# Side-chain changes in a minibinder against a bacterial Fe/B12 periplasmic-binding domain

The target was a bacterial Fe/B12 periplasmic-binding domain-containing protein, with the sequence: MSLSASLPRRIVCLTEETTEILYLLGEEDRIVGISGFTVRPPRARREKPKVSAFTSAKIERIVALKPDMGLGFSDLQADIAADLIRQGMTVLVFNQRSVDEILSLIRILGGLVGAQVRAESLVSDYSSRIAQCREISSQQLRRPRVYFEEWDDPPISAIDGCPN

The starting design was a 72-residue minibinder: VEVIEVKLVIDADDTEEEVEEKQIDALNKVEKKIVEAVSVRFKSPSSSDVEESLSILLSLIRRYLLEKLLQR

Backbone model:
């Protein structure tokens, strides 16, 4: 069984969650580039070069890292994905927007890097923590909300926070 | 209803990098306040325990908020 020979070895993570998941799976050595929005784990910013913002990327810097795969998110990164595809790169673009979908992302990345057992363990751990959070949250009379206030030309916008 | 309010000021003269840094700072402030609120409600002994326990969910929340910021 030759699993490691066919798996991606040089991954560019254009999103913070893909970097975080690969670190949690113990597969961070495959990461050759990260997004500037990366916050977890904190060592990721010290260990991996930043190659992108969220909607823009330094394509030349990415190509110079000789990645065999790029991981992105949604239509917000469609232009980046198109540029990478034109360079001949394999690109996976995800659309997780719910708890179940981010758990599915963990499983998908686990399969991508041959860490399926650890991925299922992570999914089980988070599912348990989510269930505990839902039980405690059901006892609350109020839910937090998030507001962003912009002072330049755009109007003030409001974004609701989601209790776990 | 508890409201988490974070001020984000973007100038017309800001470079793309300056906008990105301000967005990251705003997301970090929101996450910190969420973690603090969760720690109080779940009687957790520290905010770092909450961050470790819920890290992927916090990343989902950050993704959602960033997407909303960019849709303007």
């Amino acid at each position: 069984m030759s699993l490691s020979a066919s798996l991606p070895r040089r991954i560019v993570c254009l999103t913070e969650e893909t970097t975080e998941i690969l670190y949690l799976l113990g597969e961070e050595d495959r990461i050759v580039g990260i997004s500037g929005f990366t916050v977890r784990p904190p060592r990721a910013r010290r260990e991996k070069p930043k190659v992108s913002a969220f909607t823009s990327a330094k394509i030349e810097r990415i190509v110079a890292l000789k990645p065999d795969m790029g991981l992105g998110f949604s239509d917000l990164q469609a232009d980046i994905a198109a540029d990478l595809i034109r360079q001949g790169m394999t690109v996976l673009v995800f659309n997780q927007r719910s708890v179940d979908e981010i758990l599915s992302l963990i499983r998908i990345l686990g399969g991508l890097v041959g860490a399926q057992v650890r991925a299922e363990s992570l999914v089980s751990d988070y599912s348990s923590r989510i269930a505990q959070c839902r039980e405690i949250s059901s006892q609350q009379l109020r839910r937090p909300r998030v507001y962003f206030e912009e002072w330049d030309d755009p109007p003030i916008s409001a974004i609701d926070g989601c209790p776990n | 209803v508890e409201v988490i309010e974070v001020k984000l000021v973007i100038d017309a003269d800001d470079t793309e990098e300056e906008v990105e840094e301000k967005q990251i700072d705003a997301l970090n402030k929101v996450e910190k306040k969420i973690v603090e609120a969760v720690s109080v409600r779940f009687k957790s002994p520290s905010s770092s325990d909450v961050e470790e326990s819920l890290s992927i969910l916090l990343s989902l929340i950050r993704r959602y908020l960033l997407e909303k910021l960019l849709q303007r």

The site combined a target strand around Arg145 to Glu149, exposed loops bearing Phe37 and Phe54, and helices bearing Glu20, Ile102 and Tyr126. The binder paired its own strand with the target's and laid two helices across the remaining surface. All structures and effects on binding were computational judgements drawn from predicted interfaces, not measurements.

## V6L, S55N, K68E and L69F

Binder Val6 paired with the target strand, Ser55 hydrogen-bonded to target Glu20 and Tyr126, Leu69 rested against target Phe148, and Lys68 had no regular partner. The mutant was a poorer predicted binder than the starting design and was dropped. It could not be placed reliably. Asparagine may have fitted badly where the small serine hydroxyl sat, although any of the changes could have been responsible.

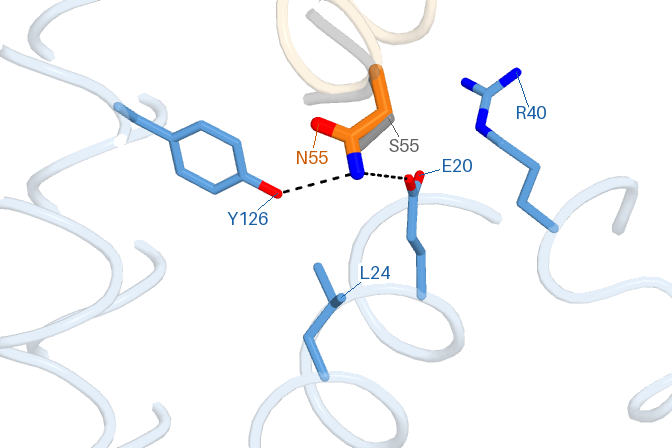
S55N beside target Glu20, Arg40 and Tyr126, with the old side chain gray, the new one orange and target residues blue. Here and below, any dashes link polar atoms that lie close in one sampled model; the text goes by what most predictions agree on, which may be fewer bonds.

## E16H, I24Q, R62W and L66V

Binder Glu16 hydrogen-bonded to target Ser56, and Arg62 formed a salt bridge with target Glu16. Binder Ile24 and Leu66 both covered target Phe37, with Leu66 also reaching Phe54. The modelled interface deteriorated, and the starting design was retained. No dependable pose emerged, perhaps because polar glutamine and shorter valine covered the aromatic patch poorly, or because tryptophan could not replace a charge pair.

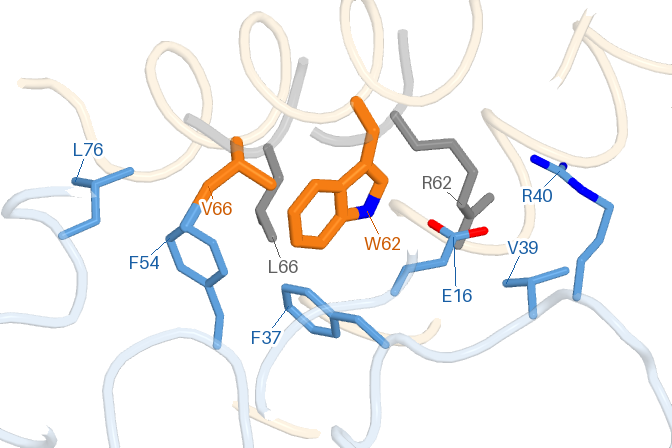
R62W and L66V near target Glu16, Phe37, Arg40 and Phe54.

## E5M, I24M, I56L and K68M

Binder Glu5 lay near the like-charged target Glu149, Ile24 met target Phe37, and Ile56 occupied a pocket including target Leu24, Ile102 and Tyr126. Lys68 was free. The changes were predicted to be tolerated, without gain, and were not kept. Met5 lay against target Glu149, Met24 extended to target Val39, Leu56 added target Ile21, and Met68 grazed target Trp151. Preserving hydrophobic character at 24 and 56 probably left the packing equivalent.

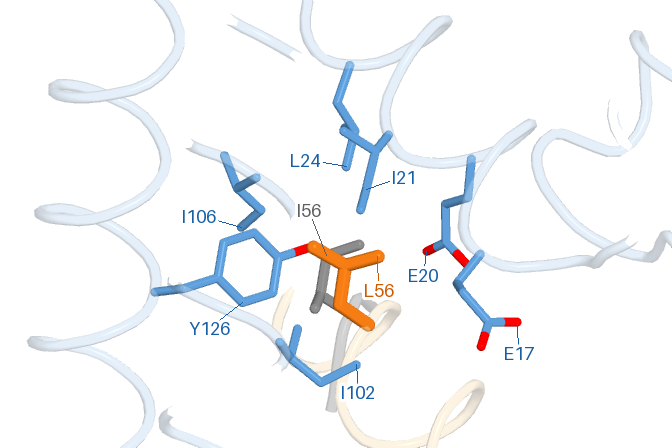
I56L among target Ile21, Leu24, Ile102, Ile106 and Tyr126.

## L60F and E67T

Binder Leu60 lay along target Arg97 to Val99, while Glu67 touched target Leu76 and formed a salt bridge with Arg97. Predicted affinity was essentially unchanged, and the mutant was set aside. Phe60 met target Gln96 and Ile102, and Thr67 contacted target Phe54 and Leu76. Either the salt bridge contributed little or new packing offset its loss.

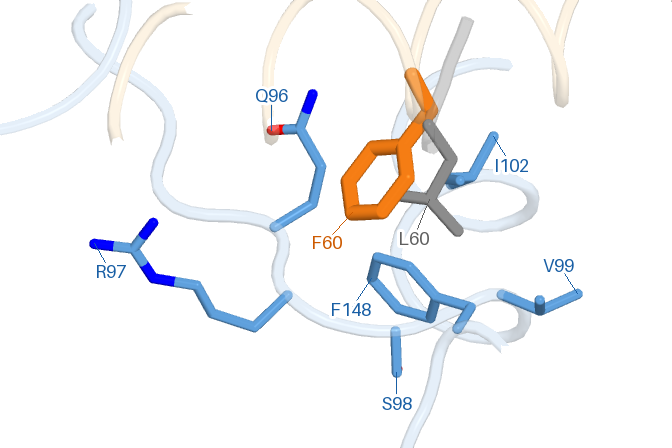
L60F beside target Gln96, Arg97, Val99 and Ile102.

## E20I and R41A

Binder Glu20 sat against target Phe37 and Ala53 while pairing with Lys50, and Arg41 leaned on target Gln140. Predicted affinity increased, making this mutant the best design so far. Ile20 kept the Phe37 and Ala53 contacts without the salt bridge, and Ala41 only brushed target Ile136 and Gln140. A hydrocarbon plausibly suited the aromatic patch better than a carboxylate, though removing the arginine may also have helped.

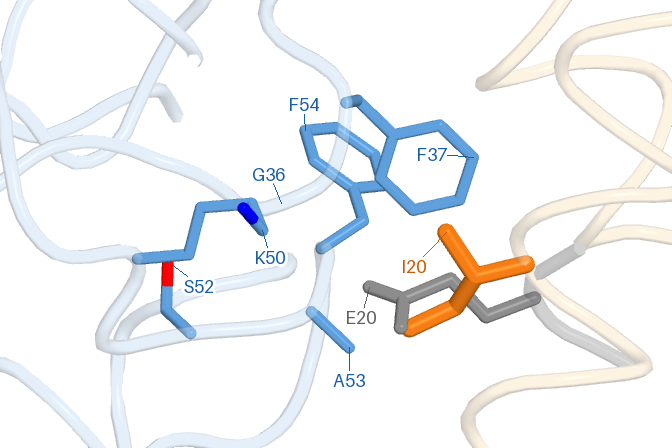
E20I near target Phe37, Lys50, Ala53 and Phe54.

## V1I, A41K, L58A and L60Y

Binder Val1 contacted target Arg145, Ala41 lay near target Ile136, Leu58 grazed target Arg40, and Leu60 spanned target Gln96 to Val99 and Ile102. The combination was predicted to diminish binding and was discarded. Its placement was uncertain. Since phenylalanine had been accommodated at 60, the tyrosine hydroxyl was a likelier problem than the ring, but restoring a long cation at 41 or shortening Leu58 could equally have mattered.

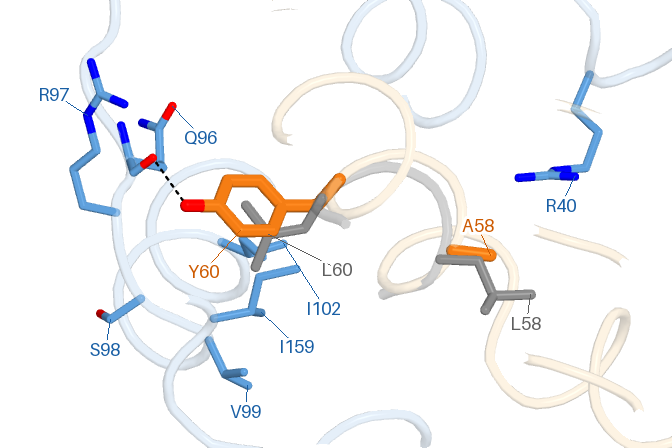
L60Y and L58A near target Arg40, Arg97, Val99 and Ile102.

## I56E and L70V

Binder Ile56 nestled among target Ile21, Ile102 and Tyr126, beside Glu17 and Glu20, and Leu70 covered target Phe54. These changes were predicted to be damaging and were not adopted. No trustworthy pose was obtained. Burying a carboxylate in a hydrophobic pocket rimmed by glutamates was the most plausible cause, although the shorter Val70 was not tested alone.

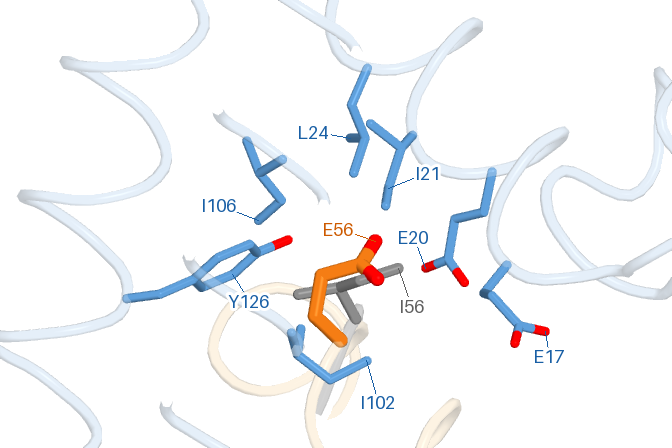
I56E among target Glu17, Glu20, Ile21, Ile102 and Tyr126.

## F42L and Y64K

Binder Phe42 lay on target Gln132, Cys133 and Ile136, whereas Tyr64 had no consistent contact. The modelled interface improved, and the mutant became the best design so far. Leu42 retained Cys133 and Ile136, binder Leu54 gained contacts with target Arg129 and Cys133, and Lys64 hydrogen-bonded to the backbone of target Arg97. Either that bond or a closer fit around the smaller leucine could have accounted for the gain.

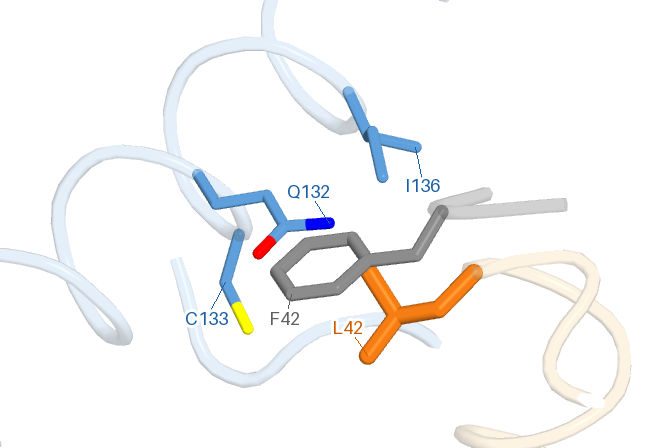
F42L against target Gln132, Cys133 and Ile136.

## A37R

Binder Ala37, in the first helix, made no persistent contact with the target. Arginine here was predicted to be advantageous, and it joined the best design so far. The new side chain only skimmed target Pro144, so although the gain belonged to this single change, the contacts did not explain it.

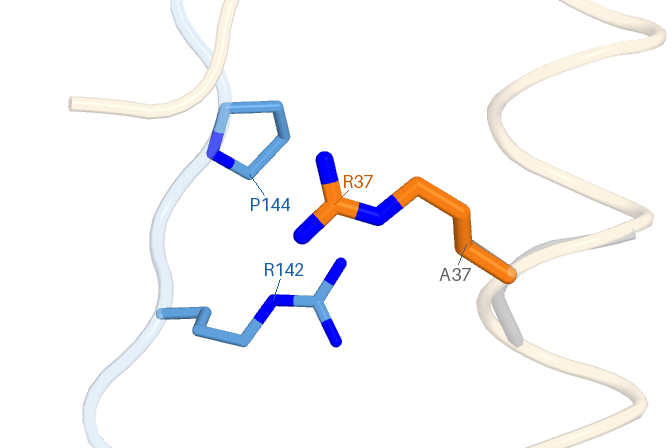
A37R near target Arg142 and Pro144, with the two designs superposed.

## R37E and E67W

Binder Arg37 skimmed target Pro144, and Glu67 lay against target Phe73 and Leu76 while pairing with Arg97. Predicted affinity decreased sharply, so both changes were rejected. Glu37 had no steady partner, and Trp67 retained only Leu76. Because threonine had been tolerated at 67, the lost salt bridge seemed an insufficient explanation. Tryptophan's bulk or the replacement of the favorable Arg37 was more likely at fault.

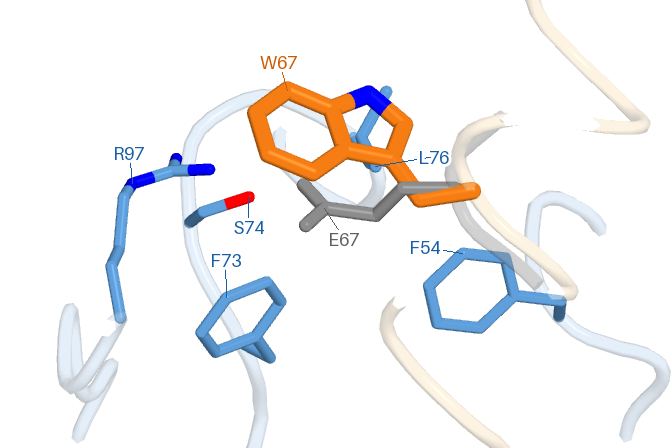
E67W among target Phe54, Phe73, Leu76 and Arg97.

## A26M and L42D

Binder Ala26 sat against target Phe148, and Leu42 against target Cys133 and Ile136. The mutant was a far poorer predicted binder and was abandoned. Its position on the target could not be established. Methionine may have crowded a space suited to alanine, while aspartate would have put a charge on a nonpolar surface that had accepted phenylalanine and leucine.

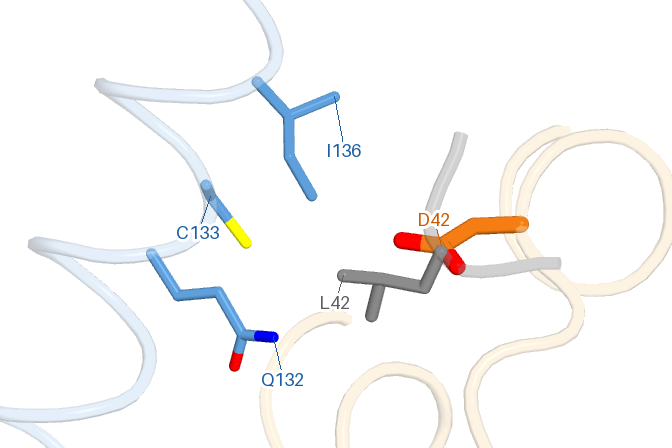
L42D beside target Gln132, Cys133 and Ile136.

## E5K, L58D and R72K

Binder Glu5, Leu58 and Arg72 lightly touched target Tyr147, Arg40 and Glu150, respectively. The modelled interface deteriorated severely, leaving the best design so far unchanged. Lys5 stayed peripheral, yet Asp58 formed a salt bridge with target Arg40, as did Lys72 with target Glu150. These did not make up for losses elsewhere, including the hydrogen bond from binder Ser55 to target Glu20. Aspartate, a poor helix former, may have disturbed the second helix.

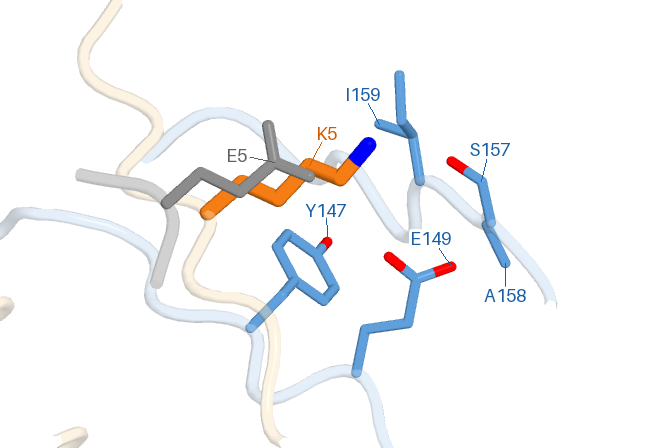
E5K near target Tyr147, Glu149 and Ala158.

## I4D, E16H, E51Q and L60D

Binder Ile4 paired with the target strand and covered Pro144 and Val146, while Glu16 hydrogen-bonded to target Ser56. Binder Leu60 lay on target Arg97 to Val99 and Ile102, and Glu51 was free. The changes were predicted to diminish binding greatly, and none was kept. The pose shifted: Asp4 lost its strand contacts, Asp60 approached the like-charged target Glu17, and His16 and Gln51 made only glancing contact. Replacing hydrophobic anchors with acids probably dominated.

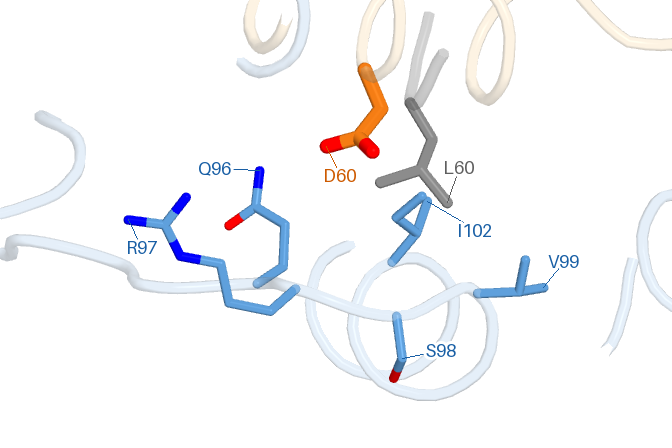
L60D beside target Arg97, Ser98, Val99 and Ile102.

## S53E

Binder Ser53 lay against target Arg129 and hydrogen-bonded to it through the backbone. Glutamate left predicted affinity about the same and was not carried forward. Glu53 made the same contacts and formed no salt bridge, suggesting that this interaction depended mainly on the main chain.

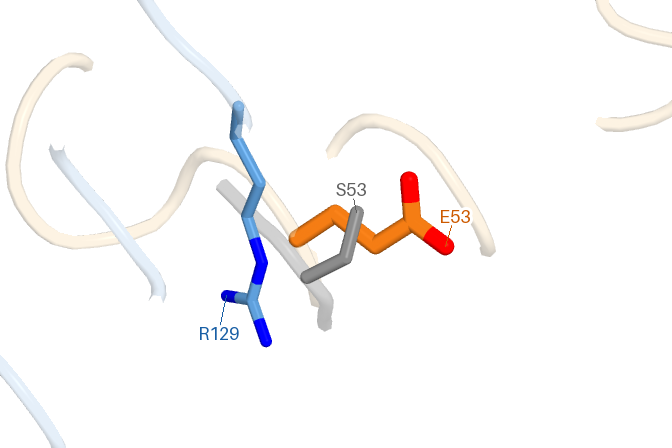
S53E next to target Arg129.

## E2D, V38M, I56L and S59T

Binder Glu2 paired through its backbone with target Arg145, and Val38 had no regular partner. Binder Ile56 contacted target Ile21, Ile102 and Tyr126, and Ser59 hydrogen-bonded to target Glu20 and Arg40. Together the changes were predicted to boost binding, giving a new best design so far. Asp2 added target Pro144, Met38 grazed target Cys133 and Leu141, and Leu56 extended to target Glu20, Leu24 and Ile106. Thr59 kept the hydrogen bonds while touching target Glu16 and Glu17. Fuller packing was a plausible reason, but I56L had earlier appeared in a neutral mutant and could not be credited alone.

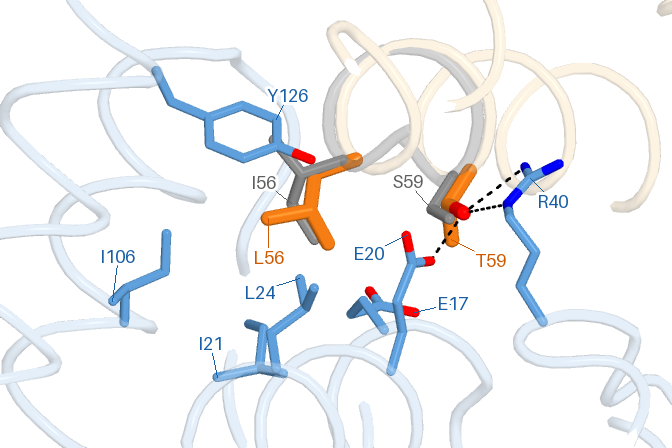
I56L and S59T among target Glu20, Leu24, Arg40, Ile106 and Tyr126.

## V1S, S47D and L60F

Binder Val1 and Ser47 lacked steady contacts, while Leu60 covered target Arg97 to Val99 and Ile102. This mutant was a better predicted binder and took over as the best design so far. Ser1 brushed target Arg142, Asp47 remained free, and Phe60 met the same residues as leucine. The ring may have filled that surface better, but L60F had brought no net gain alongside E67T, so the source of the improvement remained uncertain.

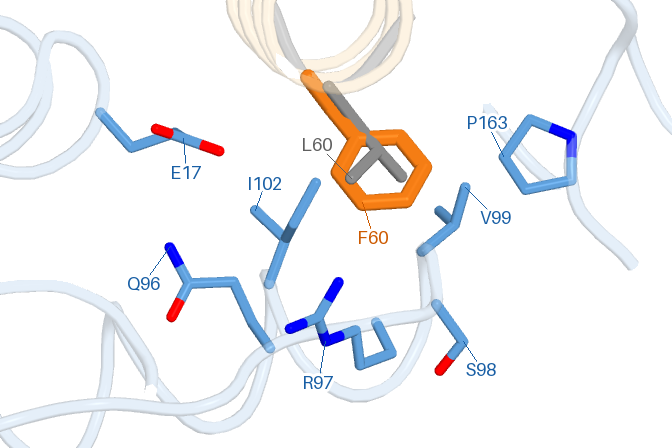
L60F against target Arg97, Ser98, Val99 and Ile102.

## N28W

Binder Asn28, in the first helix, made only slight contact with target Val39. Tryptophan was predicted to be highly damaging and was rejected. No reliable pose remained. Light contact apparently did not imply spare room, and the indole may have collided with the target loop or disrupted the binder's own packing.

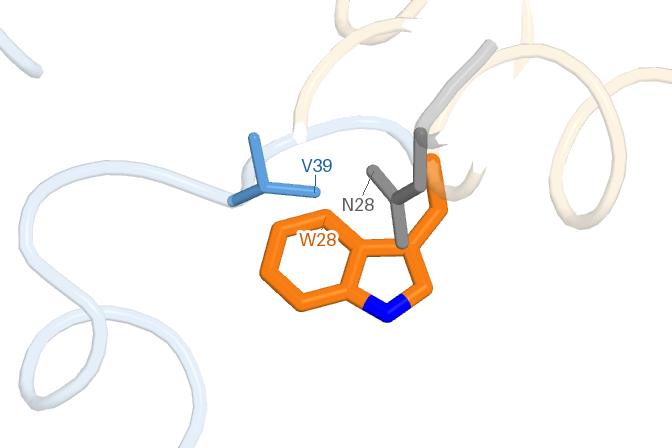
N28W near target Val39, with the two designs superposed.

## S53E and E67I

Binder Ser53 contacted target Arg129, and Glu67 lay against target Phe54, Phe73 and Leu76 while pairing with Arg97. The changes were predicted to be tolerated but offered no advantage and were left out. Glu53 made backbone hydrogen bonds to target Tyr126 and Arg129, and Ile67 kept Phe54 and Leu76. As with threonine, the salt bridge at 67 appeared dispensable.

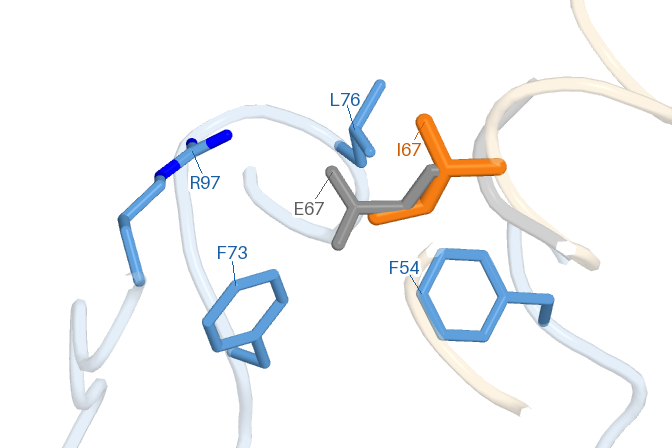
E67I among target Phe54, Phe73, Leu76 and Arg97.

## The resulting design and the target's preferences

The best design overall combined E20I, R41A, F42L, Y64K, A37R, E2D, V38M, I56L, S59T, V1S, S47D and L60F. It was a far better predicted binder than the starting design, with a confidently modelled interface.

Its sequence was: SDVIEVKLVIDADDTEEEVIEKQIDALNKVEKKIVERMSVALKSPSDSDVEESLSLLLTFIRRKLLEKLLQR

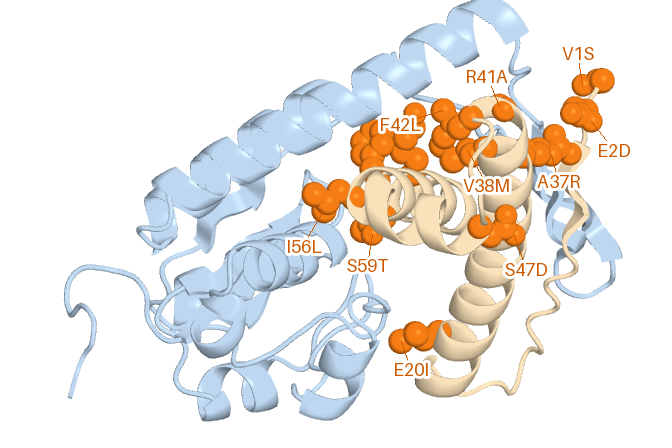
The whole final complex, with the target pale blue, the binder pale orange and side chains differing from the start as orange spheres.

The predictions favored a binder strand paired with target Arg145 to Glu149, with hydrophobic Ile4 over Pro144 and Val146. They favored nonpolar cover for target Phe37 and Phe54 from binder positions 20, 24, 66 and 70, and for target Phe148 from Ala26, Val30 and Leu69. Leucine suited binder position 42 against target Cys133 and Ile136, leucine or isoleucine suited the pocket at 56, and phenylalanine or leucine suited 60.

Among polar contacts, the favored designs held small hydroxyl side chains at binder positions 55 and 59 for target Glu20, Arg63 for target Glu17, and Lys64, which had arrived with a bond to the target backbone. Arginine was preferred to alanine at 37, while 53 and 67 allowed some variation. The predictions argued against tryptophan at 28 and, less certainly because changes came together, against acids at 4, 42, 56, 58 and 60 and added bulk at 26, 55, 62 and 67. Throughout, well-fitted hydrophobic packing appeared to matter more than additional salt bridges.